An antibody Fv against a bacterial winged helix-turn-helix domain

The binder covers a mostly helical surface of a bacterial winged helix-turn-helix domain-containing protein, where small and hydrophobic residues lie among charged ones. All structures and changes in binding described here are computed, and none is confirmed by experiment.

Target sequence: MISDIGFAAGAIWKKLKEEGEMVITRLKRKTGLPINMFYMGLGWLAREDKLNFRRERRTIYVSLKDEN

Starting Fv: VH: EVQLVESGPALVKPTQTLTLTCSFSGFSLSTDFVIISWIRQPPGKALEWLALILSFTNSSYITYSSSLKTRLTISKDTSKSQVVLTMTNMDPVDTATYYCARIDFLEYSESGVLDLWGRGTLVTVSS VL: QPVLTQPPSASGTPGQRVTISCSGSSSNIGSNYVSWYQQVPGTAPKLLIYGNDKRPSGVPDRFSGSKSATSASLAISGLQSEDEADYYCAARDSSSSAYAVFGGGTKLTVL

This is the structural model for those sequences.
């Protein structure tokens, strides 16, 4: 379970690194992760303070924080 | 260029501790989500997974092969982009080529795959 | 002994189709994705197939993988002399926390 959360975080990070900001539901779909594991992995990245969330009306966009 | 290179002693005596270093370039432990795994292969035999480290910023998660966990320690040096494996109480049966490899997340790859391997370093344990 | 069972050898002539089997259990192949690695003698393994049937960039489409129940198969069509190598299957094993358990390897000879 705990190692799976780490792998989920890595998969999410990789997608955001490659493709940039995207709608959170699209991110989940592109990772292929089960919904519970997706949000646990997203929580890991958020705890490390490495995510930006942007809301437009009912849509949530997720991106990595700028590192350069 | 993304690369991994193993370094360490070629010869170790029984009971000694082996220390291996995986040095890498083209990605950074300070900015990237990096997963490094150690695998060994005795001459003419199958591959055996040893350990991995999941690294992101100052955090890490480490998993060891259950049969070897009491003998293995893995750590990282973020500033040098290095991962270090230590294996205690070496025995002739531990003679093998030791590889470090990066786990990467390819399309629709939930737990990643060993996509990038170092060239390996042969460690002989001789009594 | 290796957790996954492969035939120790296989052979074919140029242009033929060869398959290499990999037999596991419900805790590894049955529950997890299979990958295949090619190892030319004297070199490190190289990822050949992942996700049961997907090829990473740079791997020719004559390499294909499949999985059924607790078994997996690697197929090489249009066999070429450079395909002579050792081939290993791998999967996670949920019963042992191992990130990967490997087959014993199959030495492919191109006649």
């Amino acid at each position: 379970m705990i190692s799976d959360i780490g792998f989920a975080a890595g998969a999410i990070w990789k997608k955001l690194k490659e493709e940039g900001e995207m709608v959170i539901t699209r991110l989940k779909r592109k990772t292929g992760l089960p919904i519970n594991m997706f949000y646990m992995g997203l929580g890991w990245l958020a705890r490390e303070d490495k995510l930006n969330f942007r809301r437009e009306r009912r849509t949530i966009y997720v991106s990595l924080k700028d590192e350069n | 260029e993304v690369q991994l290179v193993e370094s360490g002693p070629a010869l170790v005596k029984p009971t000694q501790t082996l220390t291996l270093t995986c040095s890498f370039s083209g990605f950074s432990l300070s900015t990237d989500f990096v997963i490094i795994s150690w695998i060994r292969q005795p001459p003419g035999k199958a591959l055996e997974w040893l350990a991995l480290i999941l690294s992101f910023t100052n955090s890490s998660y480490i998993t060891y092969s259950s049969s070897l966990k009491t003998r293995l320690t893995i750590s990282k040096d973020t500033s040098k982009s290095q991962v270090v494996l230590t294996m205690t109480n070496m025995d002739p049966v531990d003679t093998a080529t030791y590889y470090c490899a990066r786990i990467d997340f390819l399309e629709y790859s939930e737990s990643g795959v060993l996509d990038l391997w170092g060239r390996g370093t042969l460690v002989t344990v001789s009594s | 002994q290796p957790v996954l069972t492969q035939p120790p050898s296989a052979s074919g002539t140029p242009g033929q189709r060869v398959t290499i089997s990999c037999s596991g259990s419900s805790s590894n192949i049955g529950s997890n994705y299979v990958s295949w690695y090619q190892q030319v003698p004297g070199t490190a393994p190289k990822l050949l197939i992942y996700g049961n049937d997907k090829r990473p960039s740079g791997v020719p489409d004559r390499f294909s993988g499949s999985k059924s129940a607790t078994s997996a198969s690697l197929a090489i069509s249009g066999l070429q002399s450079e395909d002579e190598a050792d081939y290993y299957c791998a999967a996670r094993d949920s019963s042992s926390s191992a990130y990967a358990v490997f087959g014993g390897g199959t030495k492919l000879t191109v006649l």

Residues are numbered sequentially along each chain, without an antibody numbering scheme. Each design is made from, and compared with, the best design so far.

1. Heavy-chain F56->L, in CDR-H2, is predicted to be neutral. Leucine stays against target E48 and K50 but gives up the ring's contacts with target W13 and L45, while heavy-chain E110 leaves target G32 and L33. These contacts seem dispensable here, but with no clear gain the starting design stays.

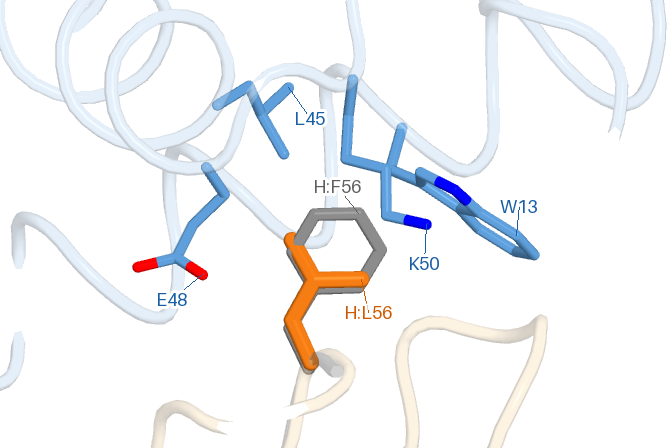
Heavy-chain F56->L beside target W13, L45, E48 and K50, with the old side chain gray, the new one orange and target residues blue. Dashes in these pictures mark polar contacts in a single prediction; the text counts only contacts that most of the models share.

2. Heavy-chain S111->H, in CDR-H3, is predicted to improve binding. Serine only grazes target F7, whereas histidine rests against it and hydrogen-bonds to target D4. A polar ring plausibly suits a spot where an aromatic residue adjoins an acid. The edit is carried forward.

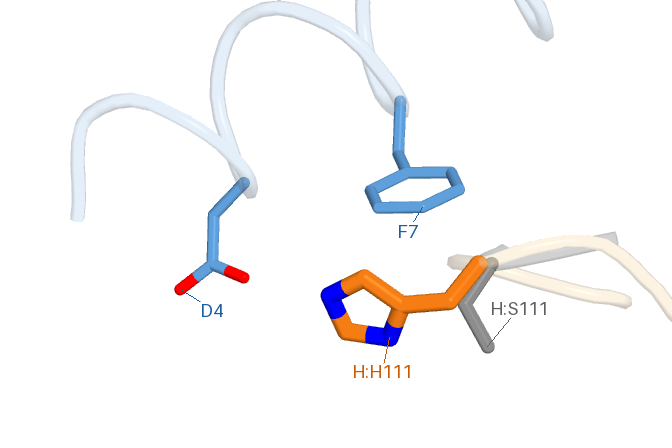
Heavy-chain S111->H with target D4 and F7.

3. Heavy-chain F56->N is predicted to be deleterious and is dropped. Like leucine, asparagine loses target W13 and L45, so that alone is an unlikely explanation. Neighboring heavy-chain T57 also trades its hydrogen bond with target E48 for one with K50, and the amide gains no bond to the target that might repay burying it.

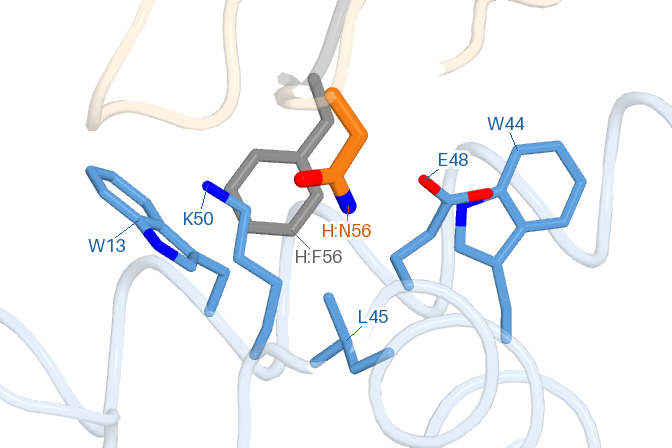
Heavy-chain F56->N among target W13, W44, L45, E48 and K50.

4. Heavy-chain L54->M, in CDR-H2, is predicted to stabilize the complex and is kept. Methionine retains leucine's contacts with target G6 and F7 and adds S3 and W44, while heavy-chain S59 gains a hydrogen bond to target W44. The longer, unbranched side chain probably follows the helical surface more closely.

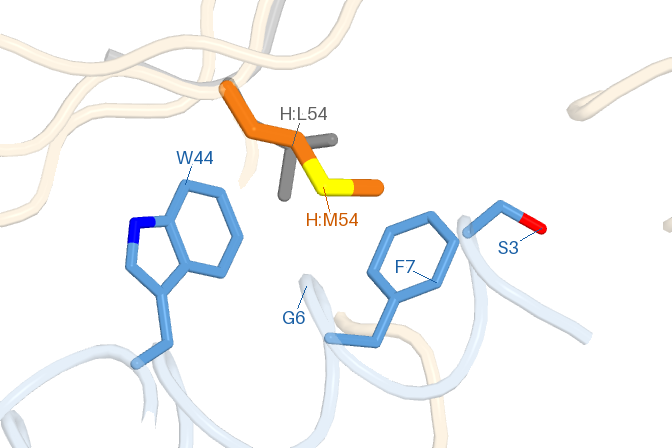
Heavy-chain L54->M with target S3, G6, F7 and W44.

5. Heavy-chain I35->L and T57->Y together are predicted to impair binding severely, and both are discarded. Beforehand, I35 in CDR-H1 touches target F7, and T57 in CDR-H2 bonds to target E48 and lies against K50. The new complex cannot be modelled reliably, so its contacts are unknown and neither edit can be singled out.

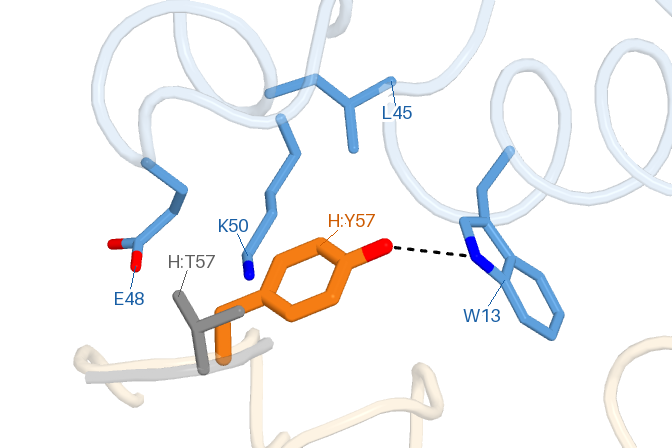
Heavy-chain T57->Y near target W13, L45, E48 and K50.

6. With heavy-chain Y61->I, in CDR-H2, the Fv is less likely to bind, by the model. Tyrosine covers target I2 and S3, and isoleucine covers I2 and W44. Meanwhile heavy-chain M54 loses target W44, and heavy-chain H111 loses its bond to target D4. These indirect losses may outweigh a reasonable local fit, and tyrosine stays.

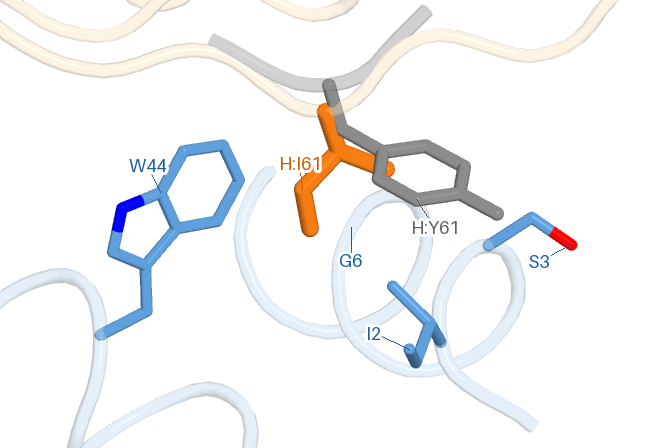
Heavy-chain Y61->I beside target I2, S3, G6 and W44.

7. Heavy-chain T31->L, in CDR-H1, is predicted to destabilize the complex and is set aside. Threonine only brushes target W13, while leucine meets target E67, a charged partner with little to offer it. Heavy-chain F33 loses target W44 and L45, and heavy-chain M54 also loses W44, suggesting that a peripheral edit loosens the hydrophobic center.

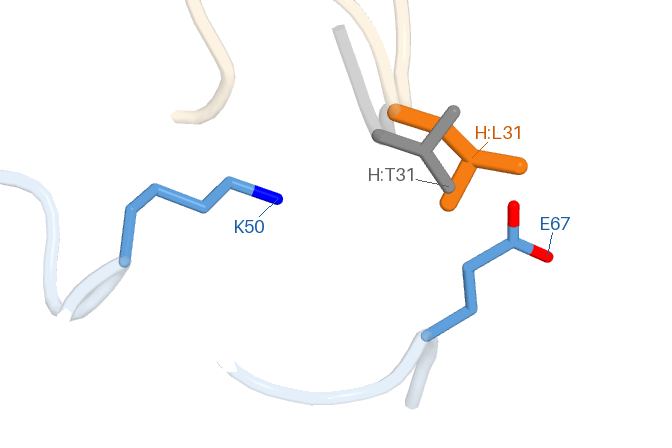
Heavy-chain T31->L near target K50 and E67.

8. Heavy-chain F56->N, now in the presence of M54, is again predicted to be deleterious. Asparagine hydrogen-bonds to target W44 and touches E48, but lacks the ring's contacts with W13, L45 and K50. Heavy-chain T57 again switches its bond from target E48 to K50, and heavy-chain F33 loses target W44. New bonds from heavy-chain N58 and S59 to target E48 apparently do not compensate, so phenylalanine remains.

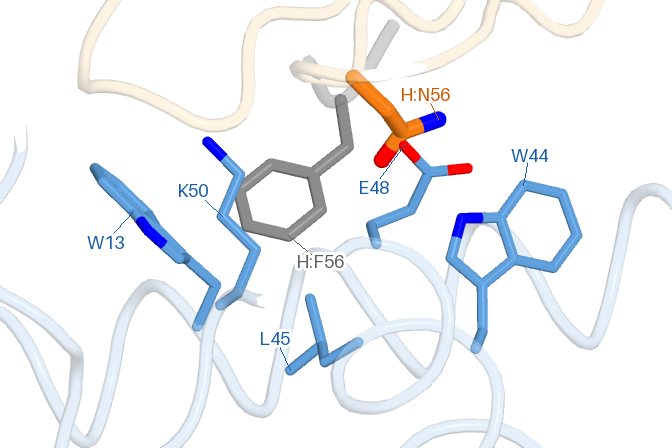
Heavy-chain F56->N with target W13, W44, L45, E48 and K50.

9. Heavy-chain F56->N combined with T57->G is predicted to be beneficial. Asparagine now bonds to the backbone of target W44 and lies against W44 and E48. Glycine gives up threonine's bond to target E48, and the heavy-chain T31 backbone gains one to target K50. Since asparagine alone fares worse, glycine's flexibility may let the loop seat the amide, although glycine alone is untested. Both edits are carried forward.

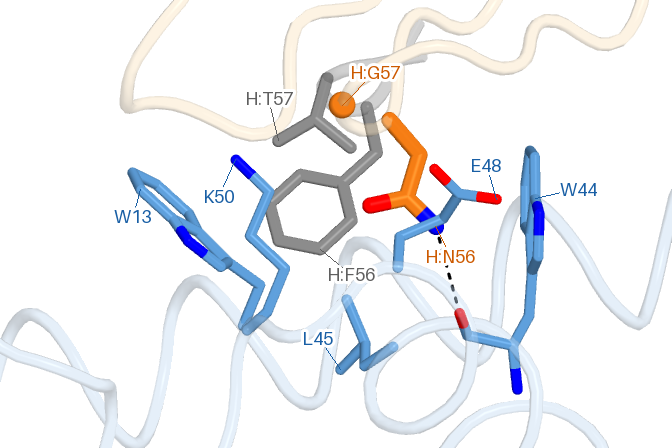
Heavy-chain F56->N and T57->G with target W13, W44, L45, E48 and K50.

10. Predicted binding is essentially unchanged by heavy-chain Y61->F. The ring keeps target I2 and exchanges S3 for W44, while the heavy-chain F105 backbone loses a bond to target K14. The hydroxyl appears to matter little, and the best design so far stands.

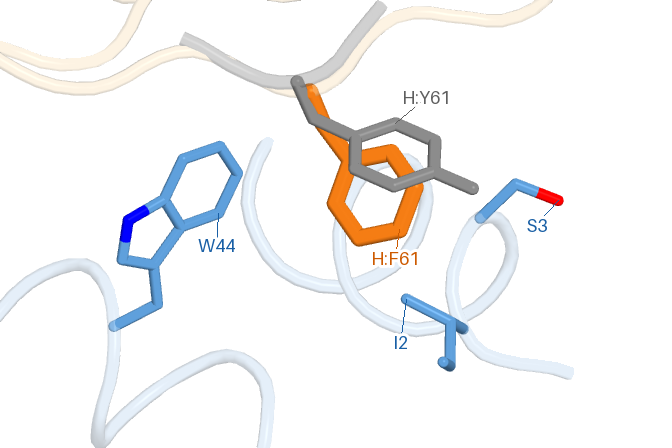
Heavy-chain Y61->F beside target I2, S3 and W44.

11. Heavy-chain N56->M is predicted to impair binding and is not kept. Methionine reaches target W13, E48 and K50 but cannot reproduce the amide's bond to the W44 backbone. Backbone bonds from heavy-chain T31 and N58 to target K50 and E48 also disappear. With glycine next door, this polar network seems worth more than renewed hydrophobic contact.

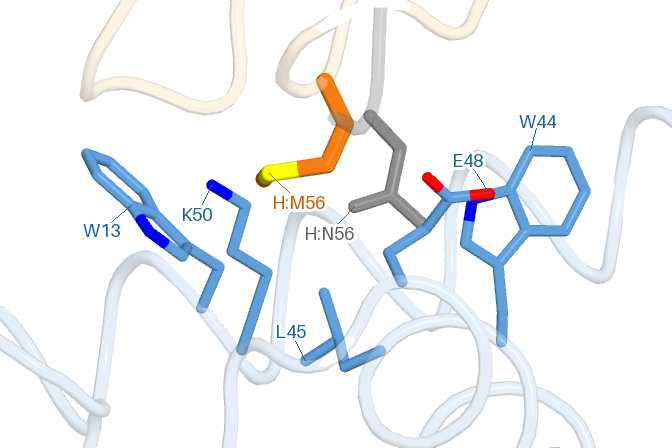
Heavy-chain N56->M among target W13, W44, L45, E48 and K50.

12. Heavy-chain Y61->I, this time alongside N56 and G57, makes the Fv more likely to bind, by the model. As in design 6, the contacts move from target I2 and S3 to I2 and W44, but now nothing is lost elsewhere. The altered loop may let isoleucine fit between these hydrophobic residues without disturbing other contacts. The edit is retained.

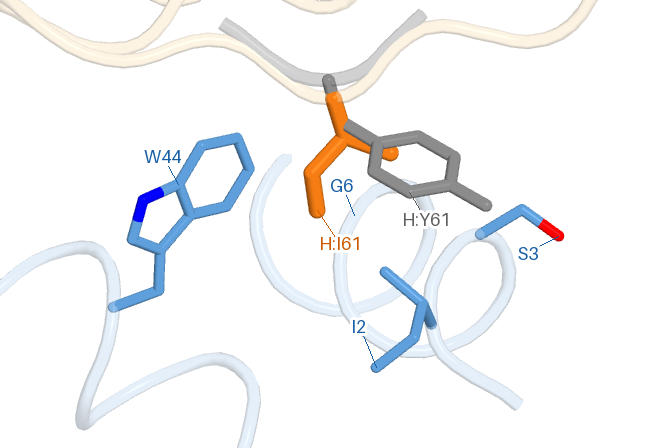
Heavy-chain Y61->I with target I2, S3, G6 and W44.

13. Heavy-chain S59->M, in CDR-H2, is predicted to destabilize the complex. Serine hydrogen-bonds to both target W44 and E48, whereas methionine merely touches them. Leaving those polar groups without their partner probably costs more than a new bond from the heavy-chain S30 backbone to target K50 returns. Serine stays.

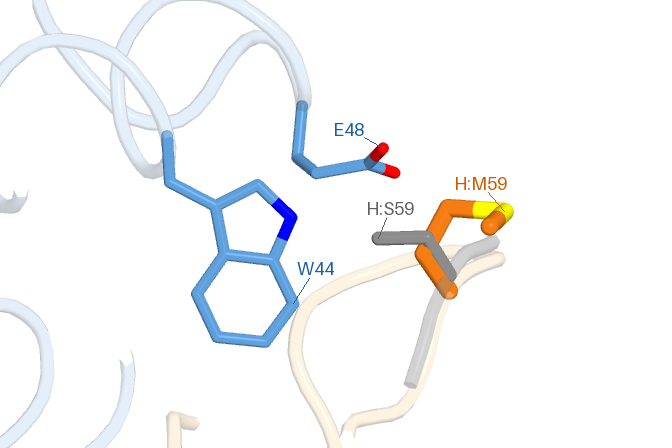
Heavy-chain S59->M with target W44 and E48.

14. The pair of heavy-chain edits S30->Y, in CDR-H1, and G57->M is predicted to be deleterious and is dropped. Both original residues only skim target K50. Methionine now rests against it, and the backbones of heavy-chain Y30 and D32 bond to it. These gains do not explain the outcome. Losing glycine's flexibility may matter, but neither edit is tested alone.

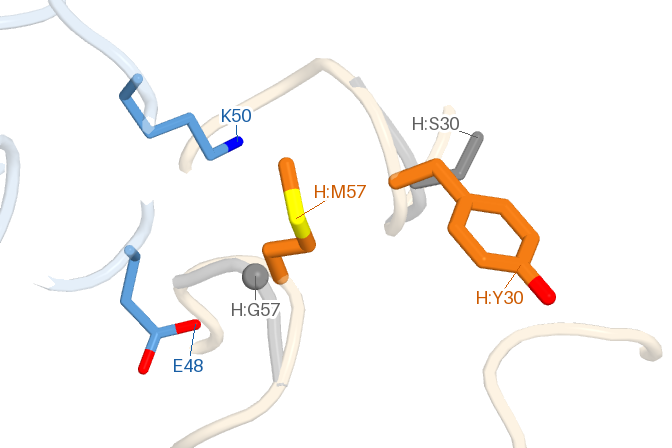
Heavy-chain S30->Y and G57->M near target E48 and K50.

15. A large loss of binding is predicted for heavy-chain F33->W, in CDR-H1. Tryptophan keeps phenylalanine's contacts with target A9, G10, W13, W44 and L45 and adds a bond to the G6 backbone. However, heavy-chain N56 loses its hold on target W44, and heavy-chain T31 its bond to target K50. The larger ring probably crowds the pocket and displaces the neighboring loop. Phenylalanine is retained.

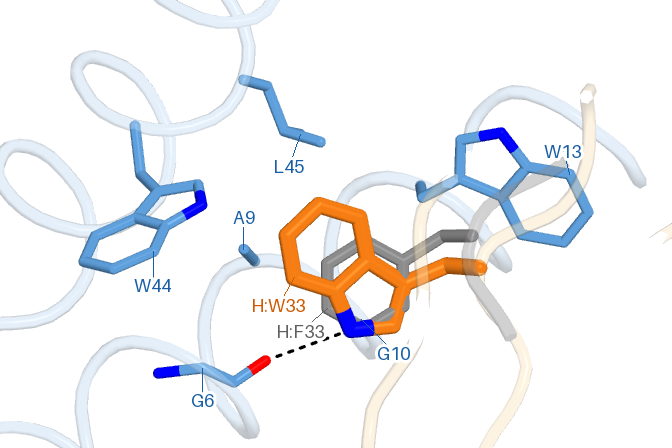
Heavy-chain F33->W among target G6, A9, G10, W13, W44 and L45.

16. Heavy-chain F33->G is predicted to impair binding greatly and is discarded. The model finds no dependable placement for this Fv. Removing the ring presumably empties the pocket lined by target A9, G10, W13, W44 and L45. Together with design 15, this suggests a narrow tolerance for size.

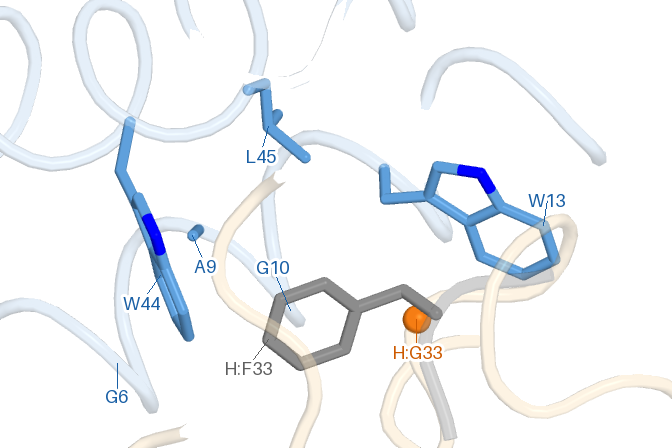
Heavy-chain F33->G, laid onto the earlier design's pose, with target G6, A9, G10, W13, W44 and L45.

17. Heavy-chain N56->D leaves the Fv less likely to bind, by the model, and is not adopted. Aspartate bonds to target W44 and, through its own backbone, to K50, but loses asparagine's bond to the W44 backbone. It also brings a negative charge close to target E48. Repulsion and the loss of the amide donor are the likely costs.

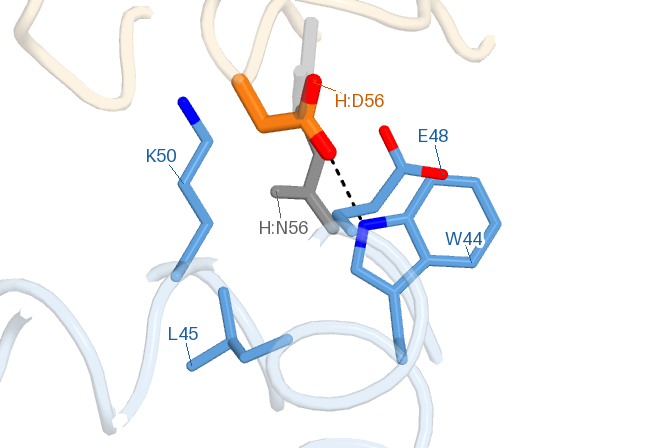
Heavy-chain N56->D with target W44, L45, E48 and K50.

The best design overall is design 12, which carries heavy-chain L54->M, F56->N, T57->G, Y61->I and S111->H. It is predicted to bind far better than the starting Fv, and its interface is modelled with confidence.

Final Fv: VH: EVQLVESGPALVKPTQTLTLTCSFSGFSLSTDFVIISWIRQPPGKALEWLALIMSNGNSSIITYSSSLKTRLTISKDTSKSQVVLTMTNMDPVDTATYYCARIDFLEYSEHGVLDLWGRGTLVTVSS VL: QPVLTQPPSASGTPGQRVTISCSGSSSNIGSNYVSWYQQVPGTAPKLLIYGNDKRPSGVPDRFSGSKSATSASLAISGLQSEDEADYYCAARDSSSSAYAVFGGGTKLTVL

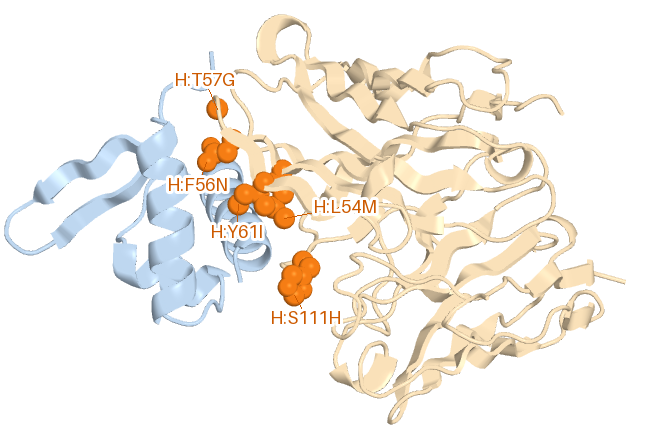
The whole final complex, with the target pale blue, the binder pale orange and side chains that differ from the start as orange spheres.

The predictions favor a hydrophobic center fitted closely to the target's helices. Heavy-chain position 33 wants phenylalanine in the pocket by target G10, W13, W44 and L45. Target F7 is surrounded by heavy-chain I35, M54, F105 and H111 and light-chain Y99. Flexible methionine suits heavy-chain position 54, and isoleucine suits position 61, between target I2 and W44, once N56 and G57 are present.

Around this center, the predictions favor matched polar partners. Target D4 takes a hydrogen bond from heavy-chain H111 and a salt bridge from light-chain R92, while target K14 pairs with heavy-chain D104. Target W44 and E48 are best served by small, uncharged heavy-chain residues: serine at 59, and asparagine at 56 together with glycine at 57. The changes to avoid, all in the heavy chain, are a larger or absent ring at 33, leucine at 31, methionine in place of N56 or S59, an acid at 56 beside target E48, and asparagine at 56 while threonine remains at 57.